# Side-chain edits in a nanobody against GTP cyclohydrolase 1

This site on GTP cyclohydrolase 1 posed a mixed chemical problem. Its helices and loops presented aromatic and aliphatic side chains beside charged ones, so a binder had to cover nonpolar surface without leaving buried polar groups unpaired. None of these binders was made or assayed, and all structures and outcomes were computed.

Target sequence: MPSSSQTGPINSGSLFWPASNTASQPPGSGTLKRLESTPKEHAERMQKLEGAARTILECIGEDPDREGLLNTPKRYAEAMLFLSEGYGANVPDILTGATFKEKYDNLVIVKDIDIFSLCEHHMLPFTGKVHIGYIPREHVIGLSKLTRLAEVFSRRLQIQERLTSQIATAISDLLGAYGVGVVMECSHLCMEMRGVQKVGSVTTTICMLGSMRSDAAREEFLTLLNRR

Starting nanobody: DVQLVESGGGLVQAGGSLRLSCAASGFKFKGYFMYWGRQAPGKGREWVSGIRVIGDETKYASSVKGRFTISRDNAKNTLYLQMNNLKPEDTALYYCARRDIYLPNPPVYWGQGTQVTVSS

Predicted starting complex, target first:
């Protein structure tokens, strides 16, 4: 039985119930609380994050009460909730109602989508571009919704390989496309800031699903990405 | 609010058939993977079947494969389970479920269930 809490390809286990889940166990309680927060619960979440940020300032050797830092805990809490908003979004709702039945079956490409995410190892940024191609079967999607889809997954704690796979798998599942290709190119500040990787180095990850795995479709997609 | 209401359960003799329905409301049904699960007396809940949002890809637990068929009607916001060649071990409370697989530690929303009893 595939796991529901995984970091790998979602599609291979998406139709299964995880074997480790039981009828009596609460599923995803932290995520559910965020997804279904009342205004009071949101205020409580803000207060907790502000307290944590104040503690960080104290522990790194700052004075949280100095004038320049008086609003830092609030700004940090707000920024962290923004950068993690993908935990509070239902991916199917983004695409439902934004798809159209069309007989178009040639490659559709959206390139140069900006990616801003946090590496789960250090909660430091990685950033770059994602390029998405798909071959429709019965449905096409509004181009801005592909961008929003990528954004939802990127506004979570991530690793680049998983982010690439999640975007491709969601498009494949939700559109039923004949093929999907995702190419992602990012710089990792979590490595560069720590002096582990050359500044400006780019890591490329690729996920090709369905008919995009064929040499012809893959080559067409990659060739079109290199135009400009 | 998410609501899932099962119906179609009942008492049936071994070898018989039943068709379960699950009426969904409070969410955009056609955008979600849907599932059937069951809970026999004194046991935990077990997975029975799942179905994709688009297309006809389905999966089944080995104990029901070849006998049960999951389907959906997205225009009616309804999930179905056709159960054929029923056995006494199929006796259980049957639940439909929505599982939000694109969230980490995915939440699951359950219906209240419909009882299926298979007599020998």
């Amino acid at each position: 039985m595939p796991s529901s809490s995984q970091t790998g390809p979602i599609n291979s286990g998406s139709l299964f119930w995880p074997a480790s889940n039981t009828a009596s166990q609460p599923p995803g309680s932290g995520t559910l609380k965020r997804l279904e927060s009342t205004p009071k619960e949101h205020a409580e979440r803000m207060q907790k994050l502000e307290g944590a940020a104040r503690t960080i300032l104290e522990c790194i050797g700052e004075d949280p009460d100095r004038e320049g830092l008086l609003n830092t805990p609030k700004r940090y809490a707000e920024a962290m909730l923004f950068l993690s908003e993908g935990y509070g979004a239902n991916v199917p709702d983004i695409l439902t109602g934004a798809t159209f039945k069309e007989k178009y079956d040639n490659l559709v490409i959206v390139k140069d989508i900006d990616i801003f995410s946090l590496c789960e190892h250090h909660m430091l940024p990685f950033t770059g571009k994602v390029h998405i191609g798909y071959i429709p079967r019965e449905h096409v999607i509004g181009l801005s919704k592909l961008t929003r889809l990528a954004e939802v997954f990127s506004r979570r704690l991530q690793i680049q390989e998983r982010l690439t796979s999640q975007i491709a798998t969601a498009i494949s599942d939700l559109l039923g496309a004949y093929g999907v290709g995702v190419v992602m190119e990012c710089s990792h500040l979590c490595m560069e800031m720590r002096g582990v990787q050359k500044v400006g180095s780019v890591t490329t990850t690729i996920c090709m699903l369905g008919s995009m795995r064929s040499d012809a479709a893959r080559e067409e997609f990659l060739t079109l990405l290199n135009r400009r | 609010d998410v609501q899932l209401v099962e119906s179609g359960g009942g008492l049936v003799q071994a070898g018989g058939s039943l068709r379960l329905s699950c009426a969904a409301s409070g969410f955009k049904f056609k955008g979600y993977f849907m599932y059937w699960g069951r809970q026999a007396p004194g046991k935990g809940r077990e997975w029975v079947s799942g179905i994709r949002v688009i297309g006809d890809e389905t999966k089944y637990a080995s104990s029901v494969k070849g006998r049960f068929t999951i389907s959906r009607d997205n225009a009616k916001n309804t999930l179905y389970l056709q159960m054929n060649n029923l056995k006494p071990e199929d006796t259980a409370l049957y639940y439909c479920a929505r599982r939000d697989i694109y969230l980490p530690n995915p939440p699951v929303y359950w219906g209240q269930g419909t009882q299926v009893t298979v007599s020998s």

Residues are numbered sequentially along each chain, not by an antibody scheme. Every edit was made in the binder, on the best design so far.

Design 1. Following E57V/Y102V, the binder was predicted to bind far less tightly than the starting design. Binder Y102 in CDR3 had lain against target V91, P92, F153, A170 and L174, hydrogen-bonding to D173 and, through its own backbone, to R156. Binder E57 in CDR2 had only grazed target L15. The variant could not be placed reliably. Losing the tyrosine was the likelier cause, although neither edit was tried alone.

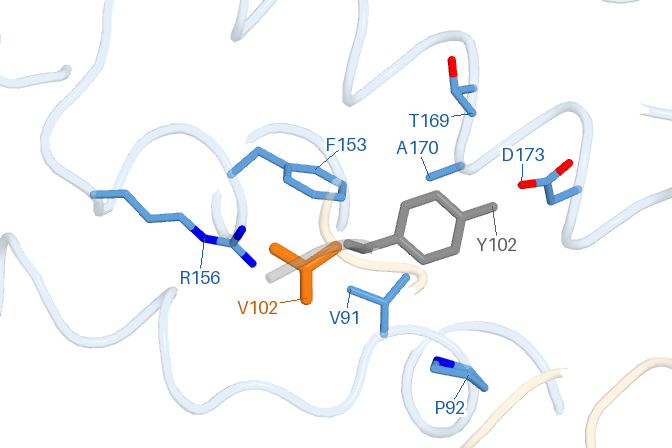
Y102V near target V91, P92, F153 and D173, with the old side chain gray, the new one orange and target residues blue. The close-ups each come from a single predicted structure, whose polar contacts are dashed; a bond that most other predictions lack is treated as absent in the text.

Design 2. With I54L/K59A, predicted binding improved, and both CDR2 edits were carried forward. Binder residue 54 traded a faint contact with target H139 for equally faint ones with L175 and G176. Binder K59 had rested on target L15 and F16, whereas alanine met only L15. Removing a charge beside these nonpolar residues may have helped, but the pose also moved, and neither edit could be credited separately.

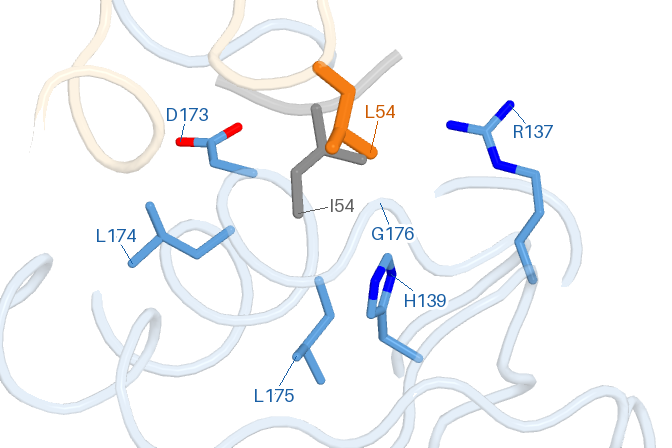
I54L near target H139, L175 and G176.

Design 3. For V53P, the computed verdict on binding was favorable, and the edit was kept. Proline, like valine, lay against target L174. Binder L54 settled onto target L175, and binder R99 gained a hydrogen bond to the target F16 backbone. Binder R52 lost its bond to the target S172 backbone, and binder Y102 left target L174. Proline restricts the backbone and may have held CDR2 in a suitable shape.

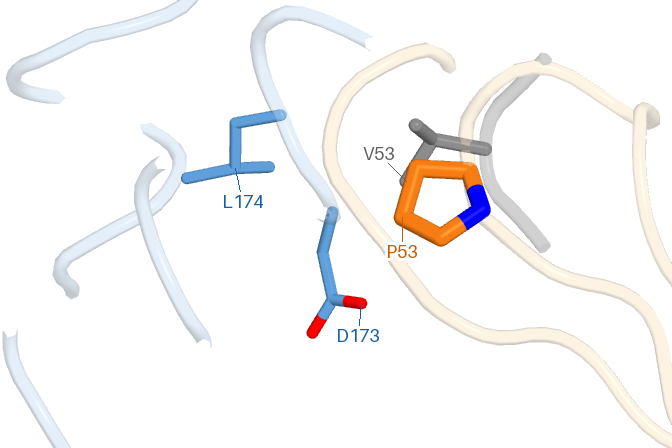
V53P beside target D173 and L174.

Design 4. As far as modelled binding went, L54I/Y102S was highly detrimental, and no dependable pose emerged. Binder L54 had contacted target L175, while binder Y102 had covered the patch around target V91, P92 and F153. Serine retains a hydroxyl but lacks the ring's reach and nonpolar surface, which probably mattered more than the return to isoleucine.

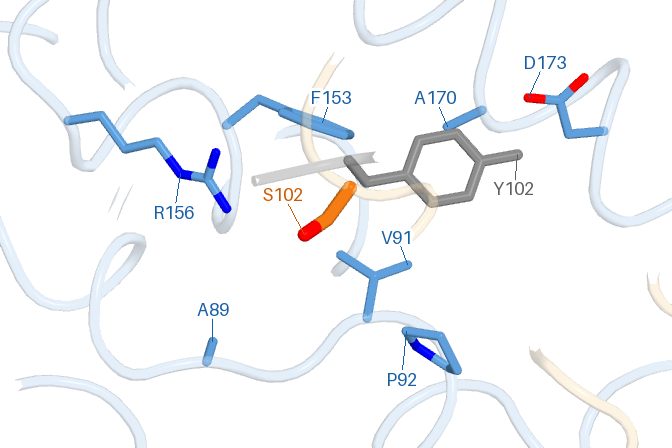
Y102S among target V91, P92, F153 and D173.

Design 5. Taken alone, I51F was expected to bind far less tightly than the best design so far. Binder I51 in CDR2 had only brushed target L15, and the variant had no trustworthy placement, so contacts did not explain the loss. The larger ring may have disturbed the nanobody's own packing.

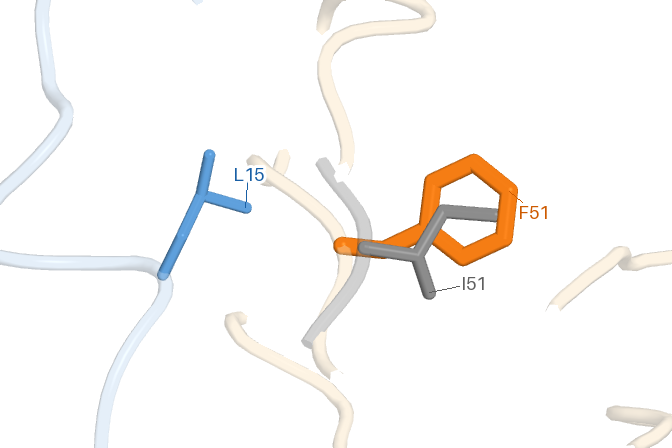
I51F laid onto the earlier design's pose, near target L15.

Design 6. The prediction for R52Y/E57M was much weaker binding. Binder R52 in CDR2 had formed a salt bridge with target D173. Tyrosine instead touched target N11, L15 and D173 and hydrogen-bonded to the N11 backbone, while binder residue 57 stayed peripheral. The pose moved, separating binder K28 from target T96 and breaking the hydrogen bond from binder Y32 to target D93. The new neutral contacts apparently did not repay these losses and the missing charge pair.

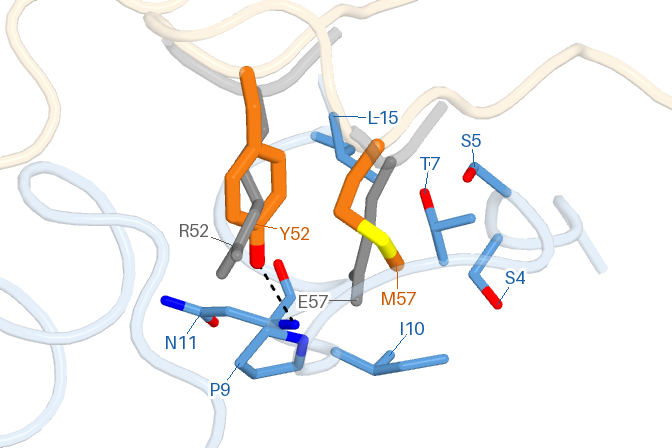
R52Y/E57M near target P9, I10, N11 and L15.

Design 7. Following L54R/N105G, the binder was predicted to hold the target far less tightly. Arginine kept leucine's contact with target L175 and added a hydrogen bond to H139, but glycine in CDR3 gave up asparagine's contact with target P27. Binder K28 and P53 also parted from target T96 and L174, respectively. Either a displaced CDR2 or a more flexible CDR3 could have been responsible.

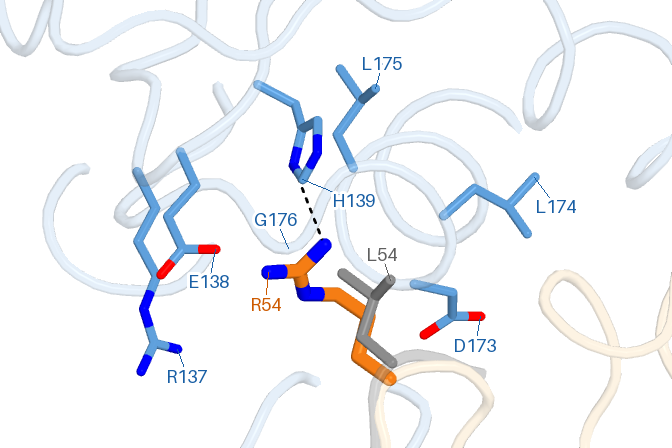
L54R near target H139, L174 and L175.

Design 8. With D100I/N105Y, computed binding suffered greatly. In CDR3, residue 100 exchanged a marginal contact with target N90 for one with L35, and the new tyrosine reached target G28 as well as P27. Binder Y32 gained a hydrogen bond to target N90, and binder Y35 met target F16. However, binder K28 and Y102 lost their packing against target T96 and D173, respectively. The contacts did not show which edit was costly.

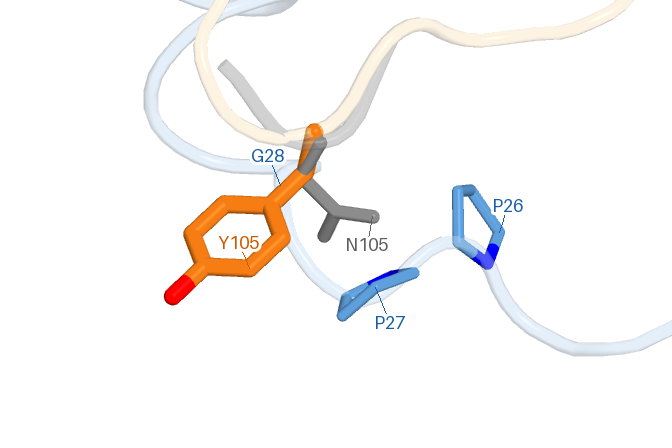
N105Y beside target P26, P27 and G28.

Design 9. For L54F/P104V, the predicted binding verdict was unfavorable. Phenylalanine spread beyond target L175 onto H139, L174 and G176, and valine retained proline's contact with target Y87. Elsewhere, binder Y32 lost its hydrogen bond to target D93, and binder W47 and Y102 no longer packed against target L15 and D173, respectively. Broader local contact thus came with losses across the interface.

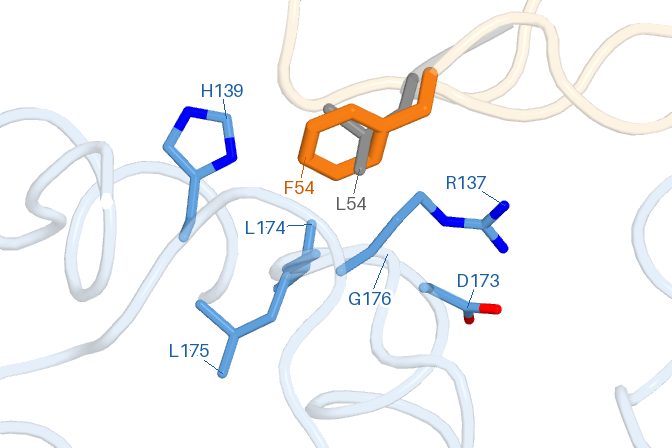
L54F near target H139, L174, L175 and G176.

Design 10. In terms of modelled binding, L54S was detrimental. Leucine had leaned on target L175, whereas serine made no lasting contact. Framework W47 lost its packing and hydrogen bond with target L15. Binder R52 exchanged its salt bridge for hydrogen bonds to the target S172 and D173 backbone, while binder Y102 regained target L174. A small polar residue seemed less able than leucine to brace this edge.

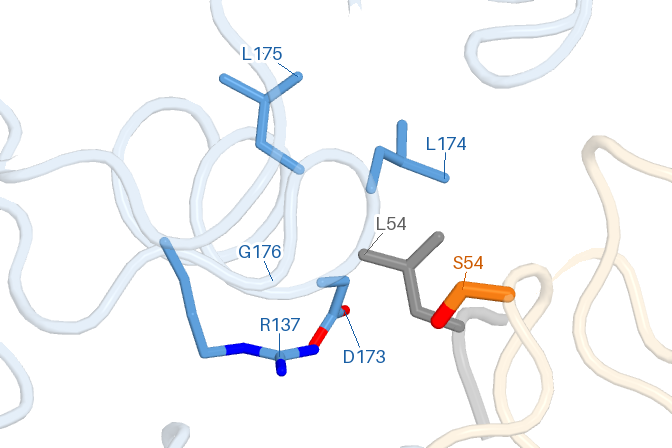
L54S near target L174, L175 and G176.

Design 11. On its own, F33P was expected to bind less tightly than the best design so far. Binder F33 in CDR1 had touched target S14, L15 and D173, and proline held none of them. The pose changed, with binder Y32 switching its hydrogen bond from target D93 to N90 and binder R52 bonding to target S172. Both lost packing and proline's backbone constraint could have contributed.

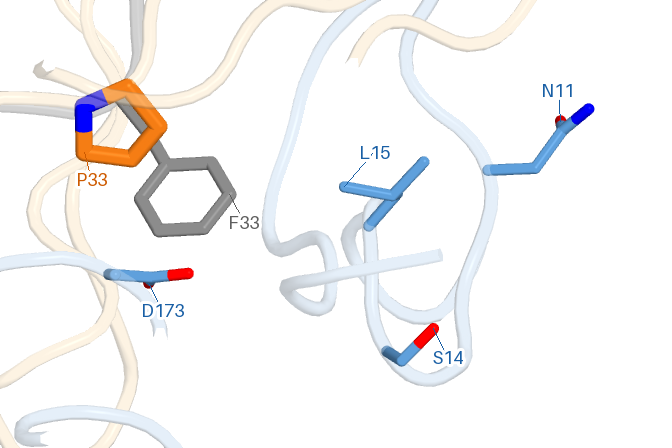
F33P near target S14, L15 and D173.

Design 12. The prediction for P104V was weaker binding. Both side chains lay against target Y87, and binder Y102 regained target L174, but binder K28 left target T96 and binder Y32 lost its bond to target D93. Proline's value therefore probably lay in shaping CDR3. This edit might also have accounted for the loss in design 9, leaving the effect of L54F unresolved.

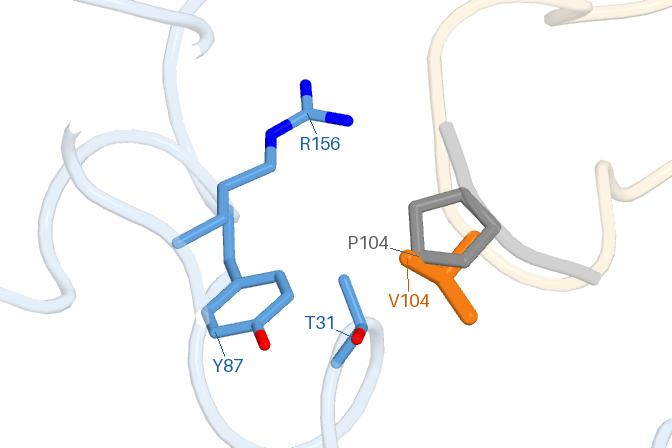
P104V near target T31, Y87 and R156.

Design 13. Following G50F/Y102I, the binder was predicted to bind far more weakly, with no reliable bound structure. Binder G50 in CDR2 had skimmed target L15, and there may have been no room for a ring. Isoleucine at binder position 102, although nonpolar, could supply neither tyrosine's flat face against the patch around target F153 nor a side-chain hydrogen bond to D173. Either edit might have sufficed.

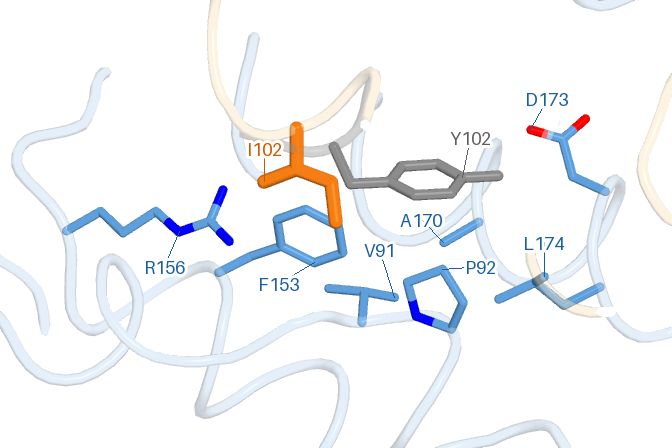
Y102I laid onto the earlier design's pose, among target V91, P92, F153 and D173.

Design 14. With D56E, computed binding suffered. Binder D56 in CDR2 had formed a salt bridge with target R137, whereas glutamate merely grazed target D173. The charge was unchanged, so the extra methylene presumably carried the carboxylate away from its partner.

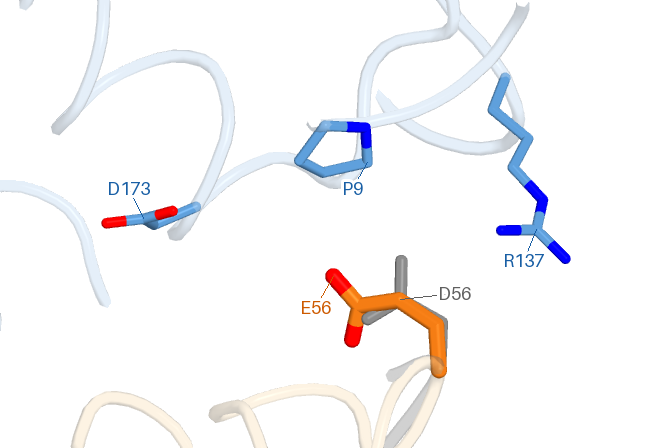
D56E near target R137 and D173.

Design 15. For F33L/R52K, the predicted binding verdict was favorable, and both edits were kept. Leucine retained target S14 but released L15 and D173. Lysine packed against both of those residues and preserved arginine's salt bridge to D173. Binder E57 and Y102 closed onto target L15 and L174, respectively, although binder D56 lost its bridge to target R137. The smaller side chains may have fitted better together, but their effects were not separated.

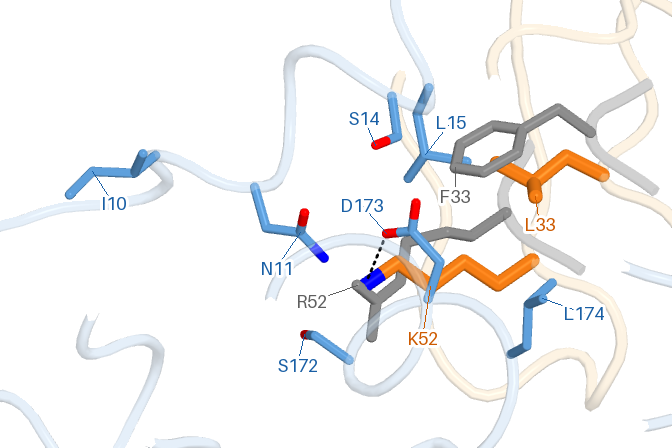
F33L/R52K near target S14, L15 and D173.

Design 15 was the best overall. It carried F33L/R52K/V53P/I54L/K59A and was predicted to bind far better than the starting nanobody, with a confidently modelled interface.

Final sequence: DVQLVESGGGLVQAGGSLRLSCAASGFKFKGYLMYWGRQAPGKGREWVSGIKPLGDETAYASSVKGRFTISRDNAKNTLYLQMNNLKPEDTALYYCARRDIYLPNPPVYWGQGTQVTVSS

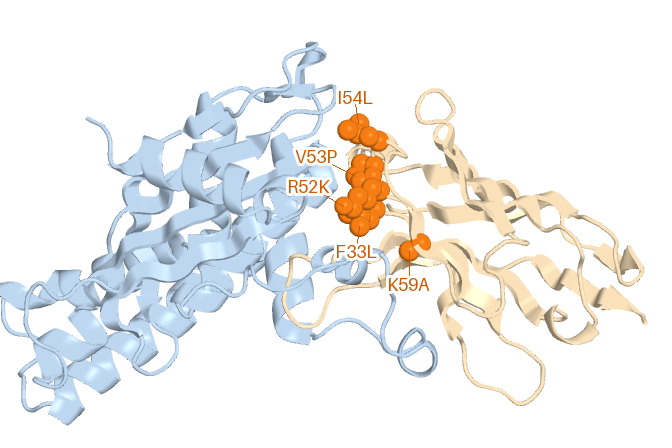
The final complex, with the target pale blue, the binder pale orange and side chains that differ from the start as orange spheres.

The predictions favored a binder that covered two largely nonpolar regions. Binder Y35, W47, A97, R99, V108 and W110, none of which was varied, gathered around target L15, F16 and W17. Binder Y102 covered target V91, P92, F153 and A170 while hydrogen-bonding to D173. Every design lacking this tyrosine fared far worse, although each carried a second edit.

Around these regions, the predictions favored a positive residue at binder position 52 for target D173, prolines at 53 and 104 against target L174 and Y87, and leucine over serine at 54. Aspartate was preferred to glutamate at 56, while leucine at 33 and alanine at 59 were supported only within paired edits. The predictions argued against phenylalanine at 51 and proline at 33 and, less conclusively, against bulk at 50 or replacing binder D100 or N105. They also disfavored variants that added contacts at the rim while loosening the hold of CDR1 on target D93 or T96.